# Nanobody variants against a DUF3297 family protein

The target is a DUF3297 family protein from Herbaspirillum.

Target sequence: MNDTAQRPSFPDRLSVDPRSPHYVAAVFEFDVGIKLNGKEFNNVGEYCISEGWIKIPAGRALDRKGNPMMTKLKGQVEPFYR

Starting nanobody, numbered sequentially along the chain: QVQLQESGGGLVQPGGSLRLSCAASGLISSIRAMGWFRQAPGKEREFVAMIRWRGGSTDYADSVKGRFTISRDNGKNTVYLQMDSLKPEDTAVYYCAATNLFGTDFRYEDYYYSWGQGTQVTVSS

Computed backbone of the complex, before any changes:
């Protein structure tokens, strides 16, 4: 059966990190894009709509656990399904 | 947090084939895409192929289209690169990479934050 799973509503805050309290596995069943002030970004690790930011890697720097160091960019956040 | 291990490299004659494997472990539920990159001596590392975890769409560097095929096993944490019609120019260390970030353009190595140690492929008479 070609089941089209209902795409969940986007949460206010979403992280790609499965250990984050803001990780929502159901959303990641779909291909997700993120816009900030109408511009699509290609390397987003977390967003928050109500606080108005996205997190993107700060270059190639890594933290002590080997994860990318992140910086916030402020603006109007719009997640979408492709 | 994702660990990657490549295997399947070796010495092969021009026109031959090899199949590379990349086994992922750790936080594999975080993976959104996996790719293969390669680096020949004295050159910058370059994109070879990628596969999206959801939907399975693929992309290839122009230099390998029609000769290389990236795939993954369903329900498994392993990605494969089938390399056919190999040429001396394909000689390189091949690296597997993975990313968990939201994005649309996984051709750029800067978007990959988990990397294997590489496997040597040598195409020579």
């Amino acid at each position: 059966m070609n089941d089209t799973a209902q795409r969940p509503s986007f949460p206010d805050r979403l992280s790609v990190d499965p250990r984050s309290p803001h990780y929502v596995a159901a959303v990641f069943e779909f291909d997700v894009g993120i816009k900030l002030n109408g511009k699509e970004f290609n390397n987003v690790g977390e967003y928050c709509i109500s606080e108005g930011w996205i997190k993107i890697p700060a270059g190639r720097a890594l933290d002590r656990k080997g994860n990318p160091m992140m910086t916030k960019l402020k603006g109007q956040v719009e997640p979408f399904y492709r | 947090q994702v660990q990657l291990q490549e295997s399947g490299g070796g010495l092969v004659q021009p026109g031959g084939s090899l199949r590379l494997s990349c086994a992922a472990s750790g936080l594999i539920s975080s993976i959104r895409a996996m790719g293969w990159f390669r680096q020949a001596p004295g050159k910058e590392r370059e994109f070879v192929a990628m596969i999206r975890w959801r939907g399975g769409s693929t992309d290839y560097a122009d230099s390998v289209k029609g000769r290389f095929t990236i795939s993954r096993d369903n329900g498994k944490n392993t990605v494969y690169l089938q390399m056919d019609s190999l040429k001396p120019e394909d000689t390189a260390v091949y690296y597997c990479a993975a990313t968990n970030l939201f994005g649309t353009d996984f051709r750029y190595e800067d978007y990959y934050y988990s990397w294997g140690q590489g496997t040597q492929v040598t195409v020579s008479s």

Every structure and binding effect here is computed, and none has been measured.

## F102G and T104Y

Both replacements fall in the binder's CDR3. F102 nestles among the target's L14, V16, F28, V32, I34 and V44, while T104 hydrogen-bonds to the target's N42.

With F102G and T104Y, the binder is predicted to bind less tightly, so the starting design remains the incumbent. The variant has no reliable pose. Removing a ring from a hydrophobic pocket is a plausible cause, though the bulky tyrosine may contribute.

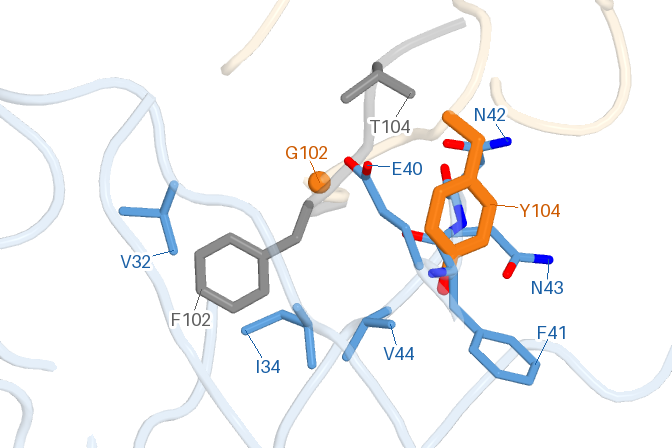
F102G and T104Y laid onto the earlier pose near target V32, I34 and E40 to V44, with old side chains gray, new ones orange and target residues blue. Here and below, any dashes link polar atoms that lie close in one sampled model; some don't hold up in repeat predictions, and the text doesn't count them.

## T104G and Y111S

In CDR3, T104 bonds to the target's N42 and touches its R82, and Y111 rests against the target's N42 and N43.

Here is the call for T104G and Y111S: predicted binding is sharply up, and this variant becomes the incumbent. The G104 backbone hydrogen-bonds to the target's E40 and N42, and S111 to its N43. Smaller residues may let the loop settle against this polar stretch, although neither replacement is tested alone.

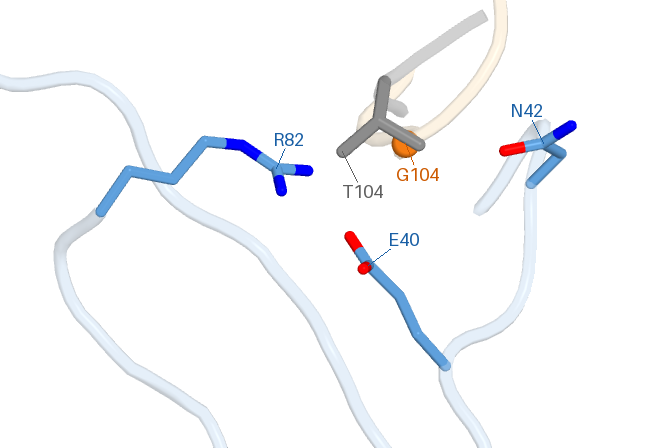
T104G with target E40, N42 and R82.

## S57R and L101F

The binder's S57, in CDR2, has no lasting target contact. L101, in CDR3, lies against the target's N43, V44 and P57.

Where S57R and L101F are made, predicted affinity is roughly preserved, and the incumbent stays. F101 reaches further, adding the target's V16, G45, P68 and M70, but R57 approaches the target's positively charged R82. Repulsion may cancel a packing gain.

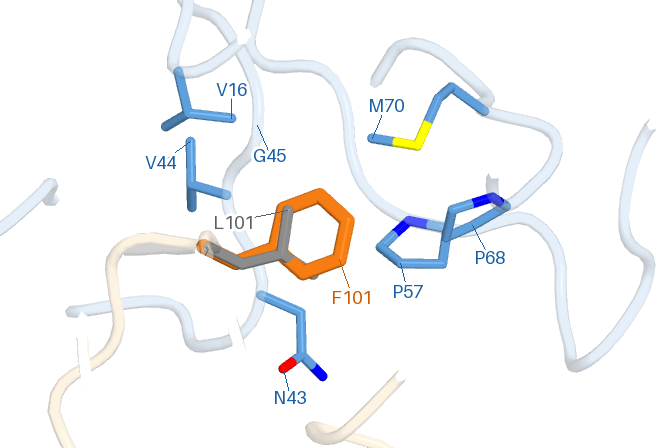
L101F with target V16, N43, V44, G45, P57, P68 and M70.

## F102M and G103S

The binder's F102 fills the hydrophobic pocket, and its neighbor G103 makes a backbone hydrogen bond to the target's R82.

Once F102M and G103S are made, the modelled interaction is undermined, and both are dropped. M102 reaches the same pocket residues, while S103 only grazes the target and loses the bond. Flexible methionine may fill the pocket less well than a ring, or the loop may need glycine at 103.

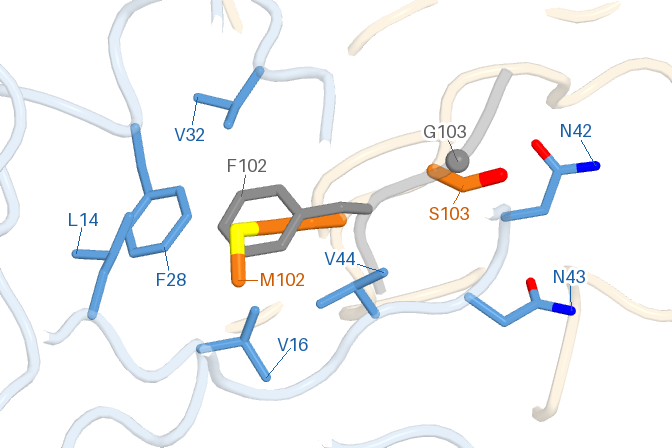
F102M and G103S with target L14, V16, F28, V32 and N42 to V44.

## R52N and L101S

R52, in CDR2, forms a salt bridge with the target's D31. L101 covers the target's N43, V44 and P57.

Relative to the incumbent, R52N and L101S greatly weaken the predicted association and are discarded. No dependable pose emerges. The pair removes both a charge partner and a hydrophobic contact, and either loss could be responsible.

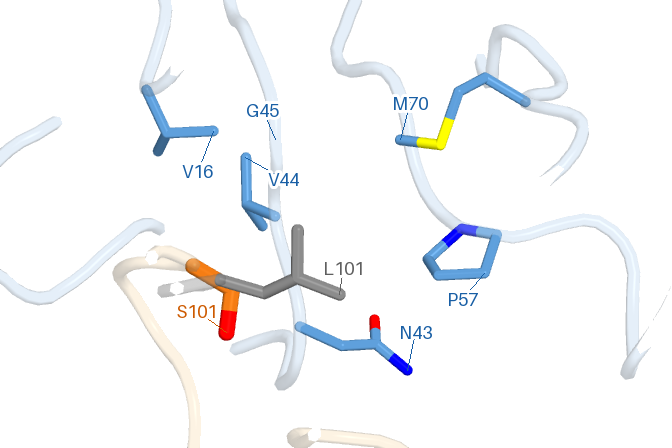
L101S with target V16, N43, V44, G45, P57 and M70.

## R52F and D110T

The binder's R52 pairs with the target's D31 and touches its R82. D110, in CDR3, only brushes the target's R60.

With R52F and D110T, the binder is expected to bind much less tightly, so the incumbent stands. F52 finds no stable contact, while the T110 backbone bonds to the target's R60. The binder's R32 picks up a salt bridge to the target's D31, apparently without compensating. Both variants lacking R52 fare badly, suggesting that its charge matters.

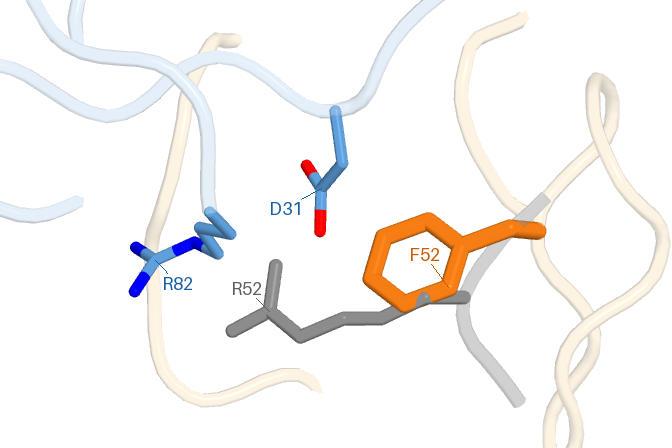
R52F with target D31 and R82.

## S30K and F106L

S30, in CDR1, touches the target's P18. F106, in CDR3, has no persistent target contact.

Here is the call for S30K and F106L: computed binding is down, and neither is kept. K30 still touches that proline, and L106 stays clear of the target. These contacts do not explain the decline, though the binder's R54 and G104 lose hydrogen bonds elsewhere.

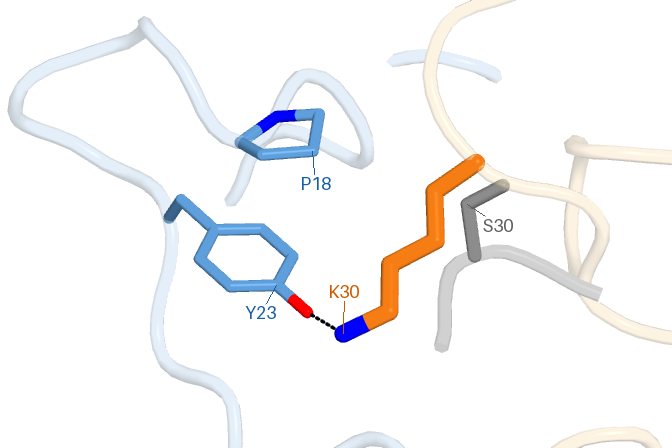
S30K with target P18 and Y23.

## L101D and F102M

The binder's L101 and F102 sit side by side, one reaching the target's P57 and the other entering the pocket.

Where L101D and F102M are made, predicted affinity falls steeply, leaving the incumbent in place. D101 loses the proline contact, and M102 keeps its backbone bond to the target's V44 but not to N43. The drop exceeds that of the earlier methionine variant, hinting that a charge on this largely nonpolar patch is costly.

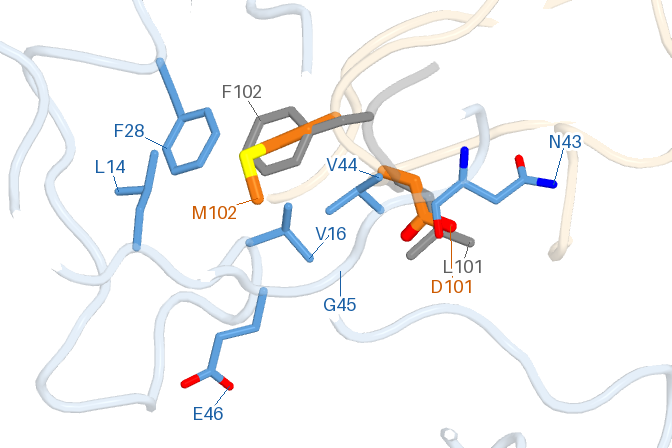
L101D and F102M with target L14, V16, F28 and N43 to E46.

## I31L and L101F

I31, in CDR1, makes no regular target contact. L101 again starts against the target's N43, V44 and P57.

Once I31L and L101F are made, the predicted interaction is strengthened, giving a new incumbent. F101 adds the target's G45, P68 and M70, while L31 remains off the interface. Broader packing, this time without R57, is the likely reason, but L31 could help indirectly by shaping its loop.

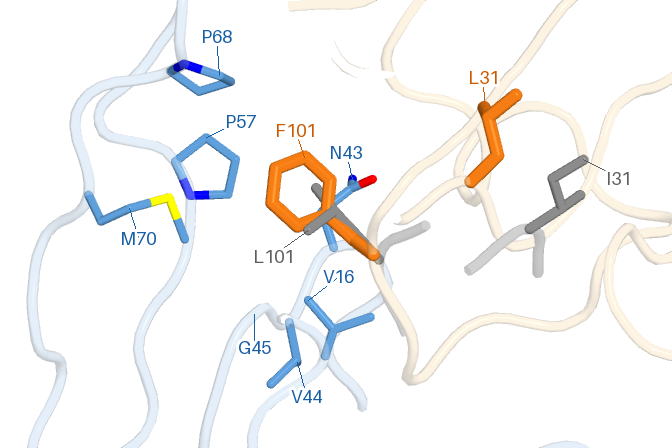
I31L and L101F with target V16, N43, V44, G45, P57, P68 and M70.

## G103N and D105A

In the incumbent's CDR3, the G103 backbone bonds to the target's V32 and R82, and D105 leans on that same arginine.

Relative to the incumbent, G103N and D105A severely weaken the modelled association and are set aside. N103 gains a hydrogen bond to the target's N43 but loses the one to V32, and A105 merely skims the target's N42. A side chain at 103 may distort the loop, and alanine removes a negative charge beside the target's arginine.

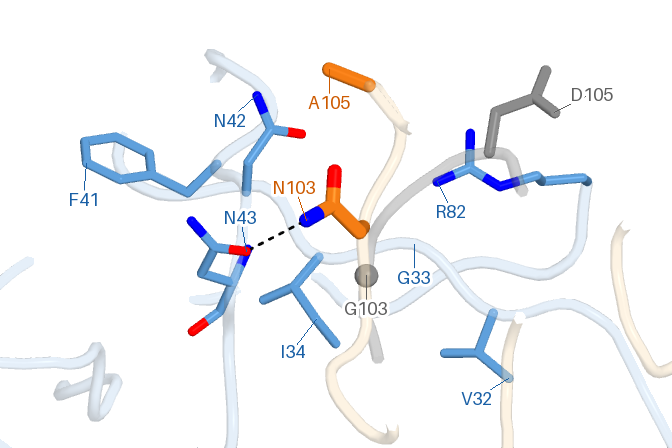
G103N and D105A with target V32 to I34, F41 to N43 and R82.

## R32W and F101Y

R32, in CDR1, touches the target's V16 and F28 and bonds to the latter's backbone. F101 spans the patch around the target's P57.

With R32W and F101Y, the binder is predicted to bind less tightly, and the incumbent holds. W32 adds the target's Y23 but forfeits the hydrogen bond, while Y101 loses the target's G45 and P68. The added hydroxyl may suit this patch poorly, though tryptophan's bulk could also be responsible.

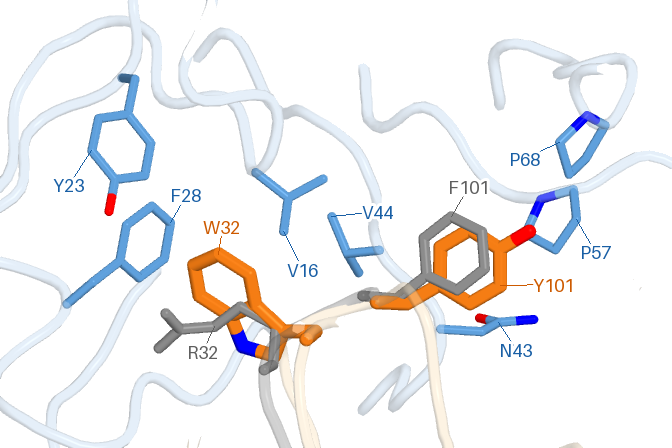
R32W and F101Y with target V16, Y23, F28, N43, V44, P57 and P68.

## S30W and R32F

In CDR1, S30 meets the target's P18, and R32 contacts the target's V16 and F28.

Here is the call for S30W and R32F: predicted binding is about flat, so neither is adopted. W30 retains the proline contact, and F32 touches only the target's F28. The arginine's hydrogen bond therefore seems dispensable, at least in this pairing.

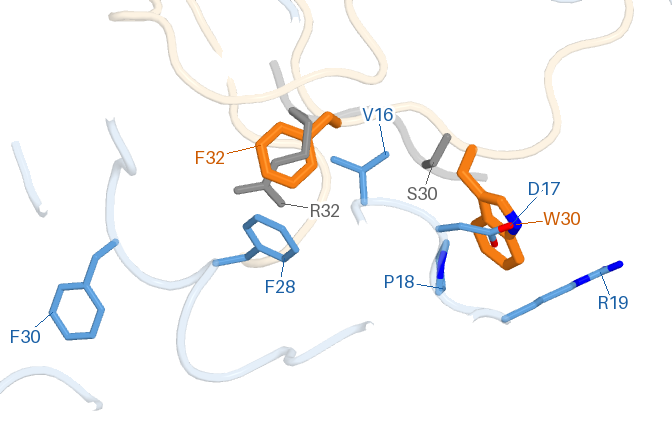
S30W and R32F with target V16 to R19, F28 and F30.

## R54H and N100T

R54, in CDR2, forms a salt bridge with the target's E29. N100, in CDR3, lightly touches the target's V16.

Where R54H and N100T are made, computed affinity drops heavily, and the incumbent is retained. H54 contacts the target's F28 and E29 and bonds to the F28 backbone, but the salt bridge disappears. T100 touches as lightly as before. Histidine is shorter and mostly neutral, so the lost charge pair is the likelier cause.

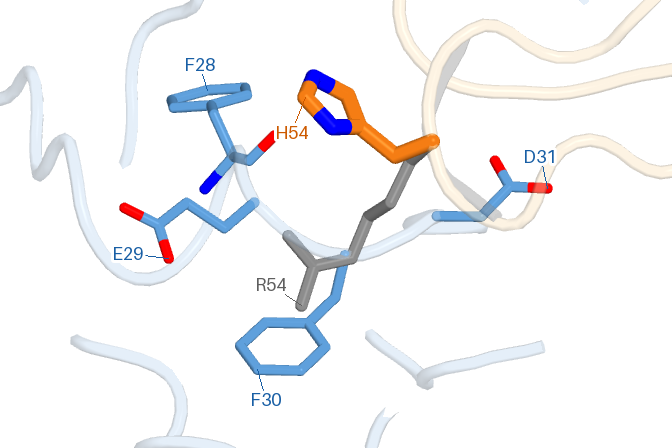
R54H with target F28 to D31, the old binder laid onto the new pose.

## F102Y and S111D

The binder's F102 occupies the pocket and now also reaches the target's G45, E46 and Y47. S111 makes glancing contact with the target's N42 and N43.

Once F102Y and S111D are made, the predicted interaction is badly undermined, and both are rejected. Y102 keeps the core pocket contacts but loses those three outer ones, while D111 hydrogen-bonds to the target's N43. Burying a hydroxyl or placing a charge at the interface may cost more than that bond returns.

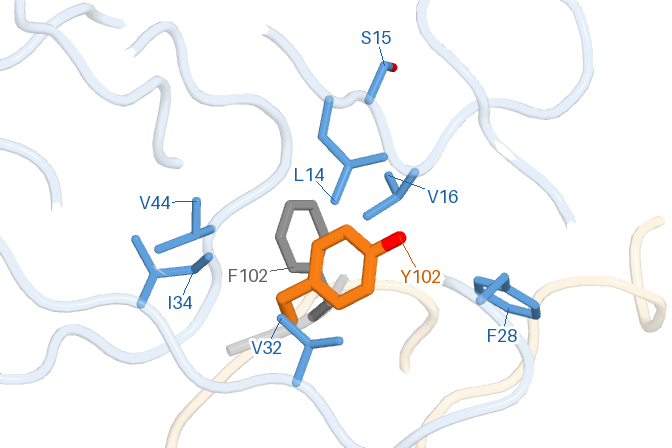
F102Y with target L14 to V16, F28, V32, I34 and V44.

## R32H and G103A

The binder's R32 lies against the target's V16 and F28, and G103 makes backbone bonds to the target's V32 and R82.

Relative to the incumbent, R32H and G103A strongly weaken the predicted association, so neither goes forward. H32 keeps the packing without the hydrogen bond. A103 presses against the target's G33, I34 and V44 and loses both backbone bonds. Since position 32 has tolerated phenylalanine, suspicion falls on crowding at 103.

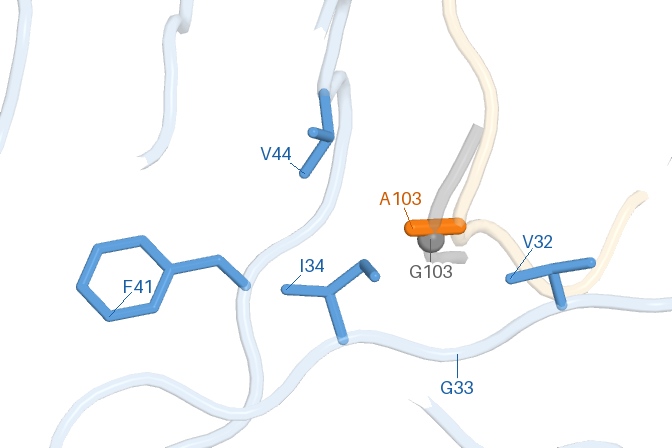
G103A with target V32, G33, I34, F41 and V44.

## F102T and F106R

The binder's F102 sits deep in the pocket, whereas F106 just brushes the target's D31.

With F102T and F106R, the binder is expected to bind far less tightly, and the incumbent is unchanged. T102 bonds to the backbone of the target's V32 but no longer reaches its L14 or I34. R106 only grazes the target's N42. An underfilled pocket is the probable explanation.

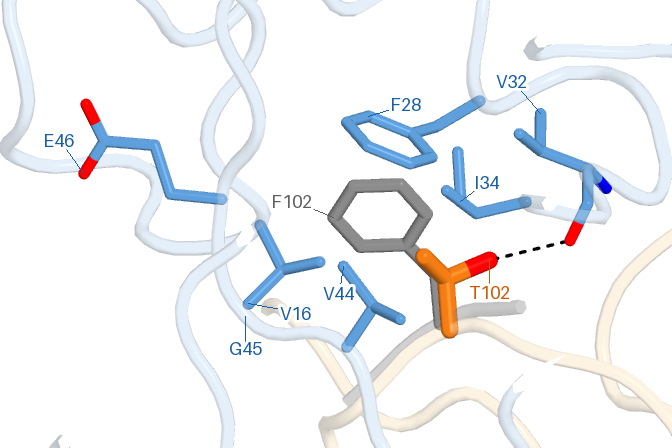
F102T with target V16, F28, V32, I34 and V44 to E46.

## G104V and Y113F

In CDR3, the G104 backbone bonds to the target's R82. Y113 touches the target's P57, R60 and P68 and hydrogen-bonds to its G59 and R60.

Here is the call for G104V and Y113F: predicted binding is up, and both are kept. V104 lies against the target's E40, F41 and N42, with a backbone bond to N42. F113 gives up its hydrogen bonds and sits against the target's N43, P57 and P68. Added packing may outweigh those losses, helped by new bonds from the binder's S29 and S30 to the target's Y23 and V16.

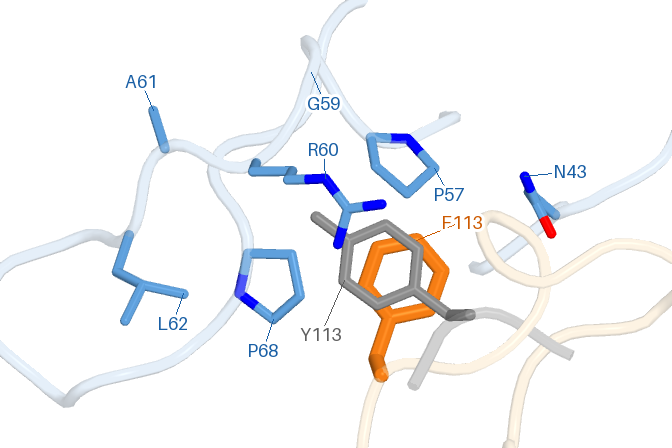
Y113F with target N43, P57, G59 to L62 and P68.

## The resulting design and what the target favors

The best design overall carries I31L, L101F, T104V (by way of glycine), Y111S and Y113F. It has a confidently modelled interface and is predicted to bind far better than the start.

Final sequence: QVQLQESGGGLVQPGGSLRLSCAASGLISSLRAMGWFRQAPGKEREFVAMIRWRGGSTDYADSVKGRFTISRDNGKNTVYLQMDSLKPEDTAVYYCAATNFFGVDFRYEDSYFSWGQGTQVTVSS

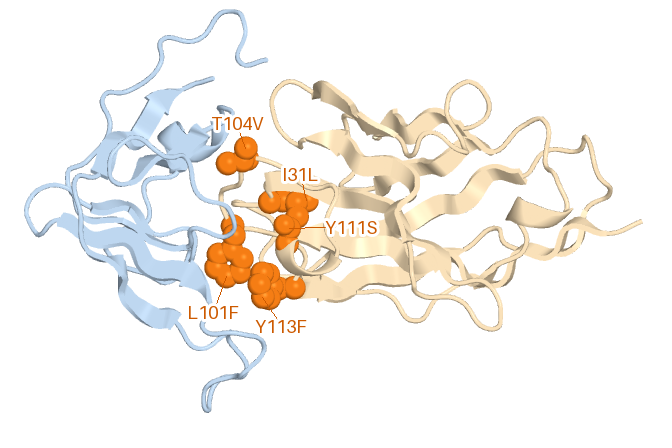
The final complex, with the target pale blue, the binder pale orange and side chains that differ from the start as orange spheres.

Replacements came in pairs, so individual preferences are inferences. The predictions favor a CDR3 anchored by two phenylalanines: F102 in the pocket formed by the target's L14, V16, F28, V32, I34 and V44, and F101 across the target's P57, P68 and M70. They also favor glycine at binder position 103, and R52 and R54 in CDR2 to pair with the target's D31 and E29. Around this core, valine at 104, serine at 111 and phenylalanine at 113 suit the surface near the target's N42 and N43.

The predictions argue against replacing F102, putting polar or charged groups at 101, adding a side chain at 103, or removing either CDR2 arginine. A new hydrogen bond elsewhere is not expected to make up for losing one of these features.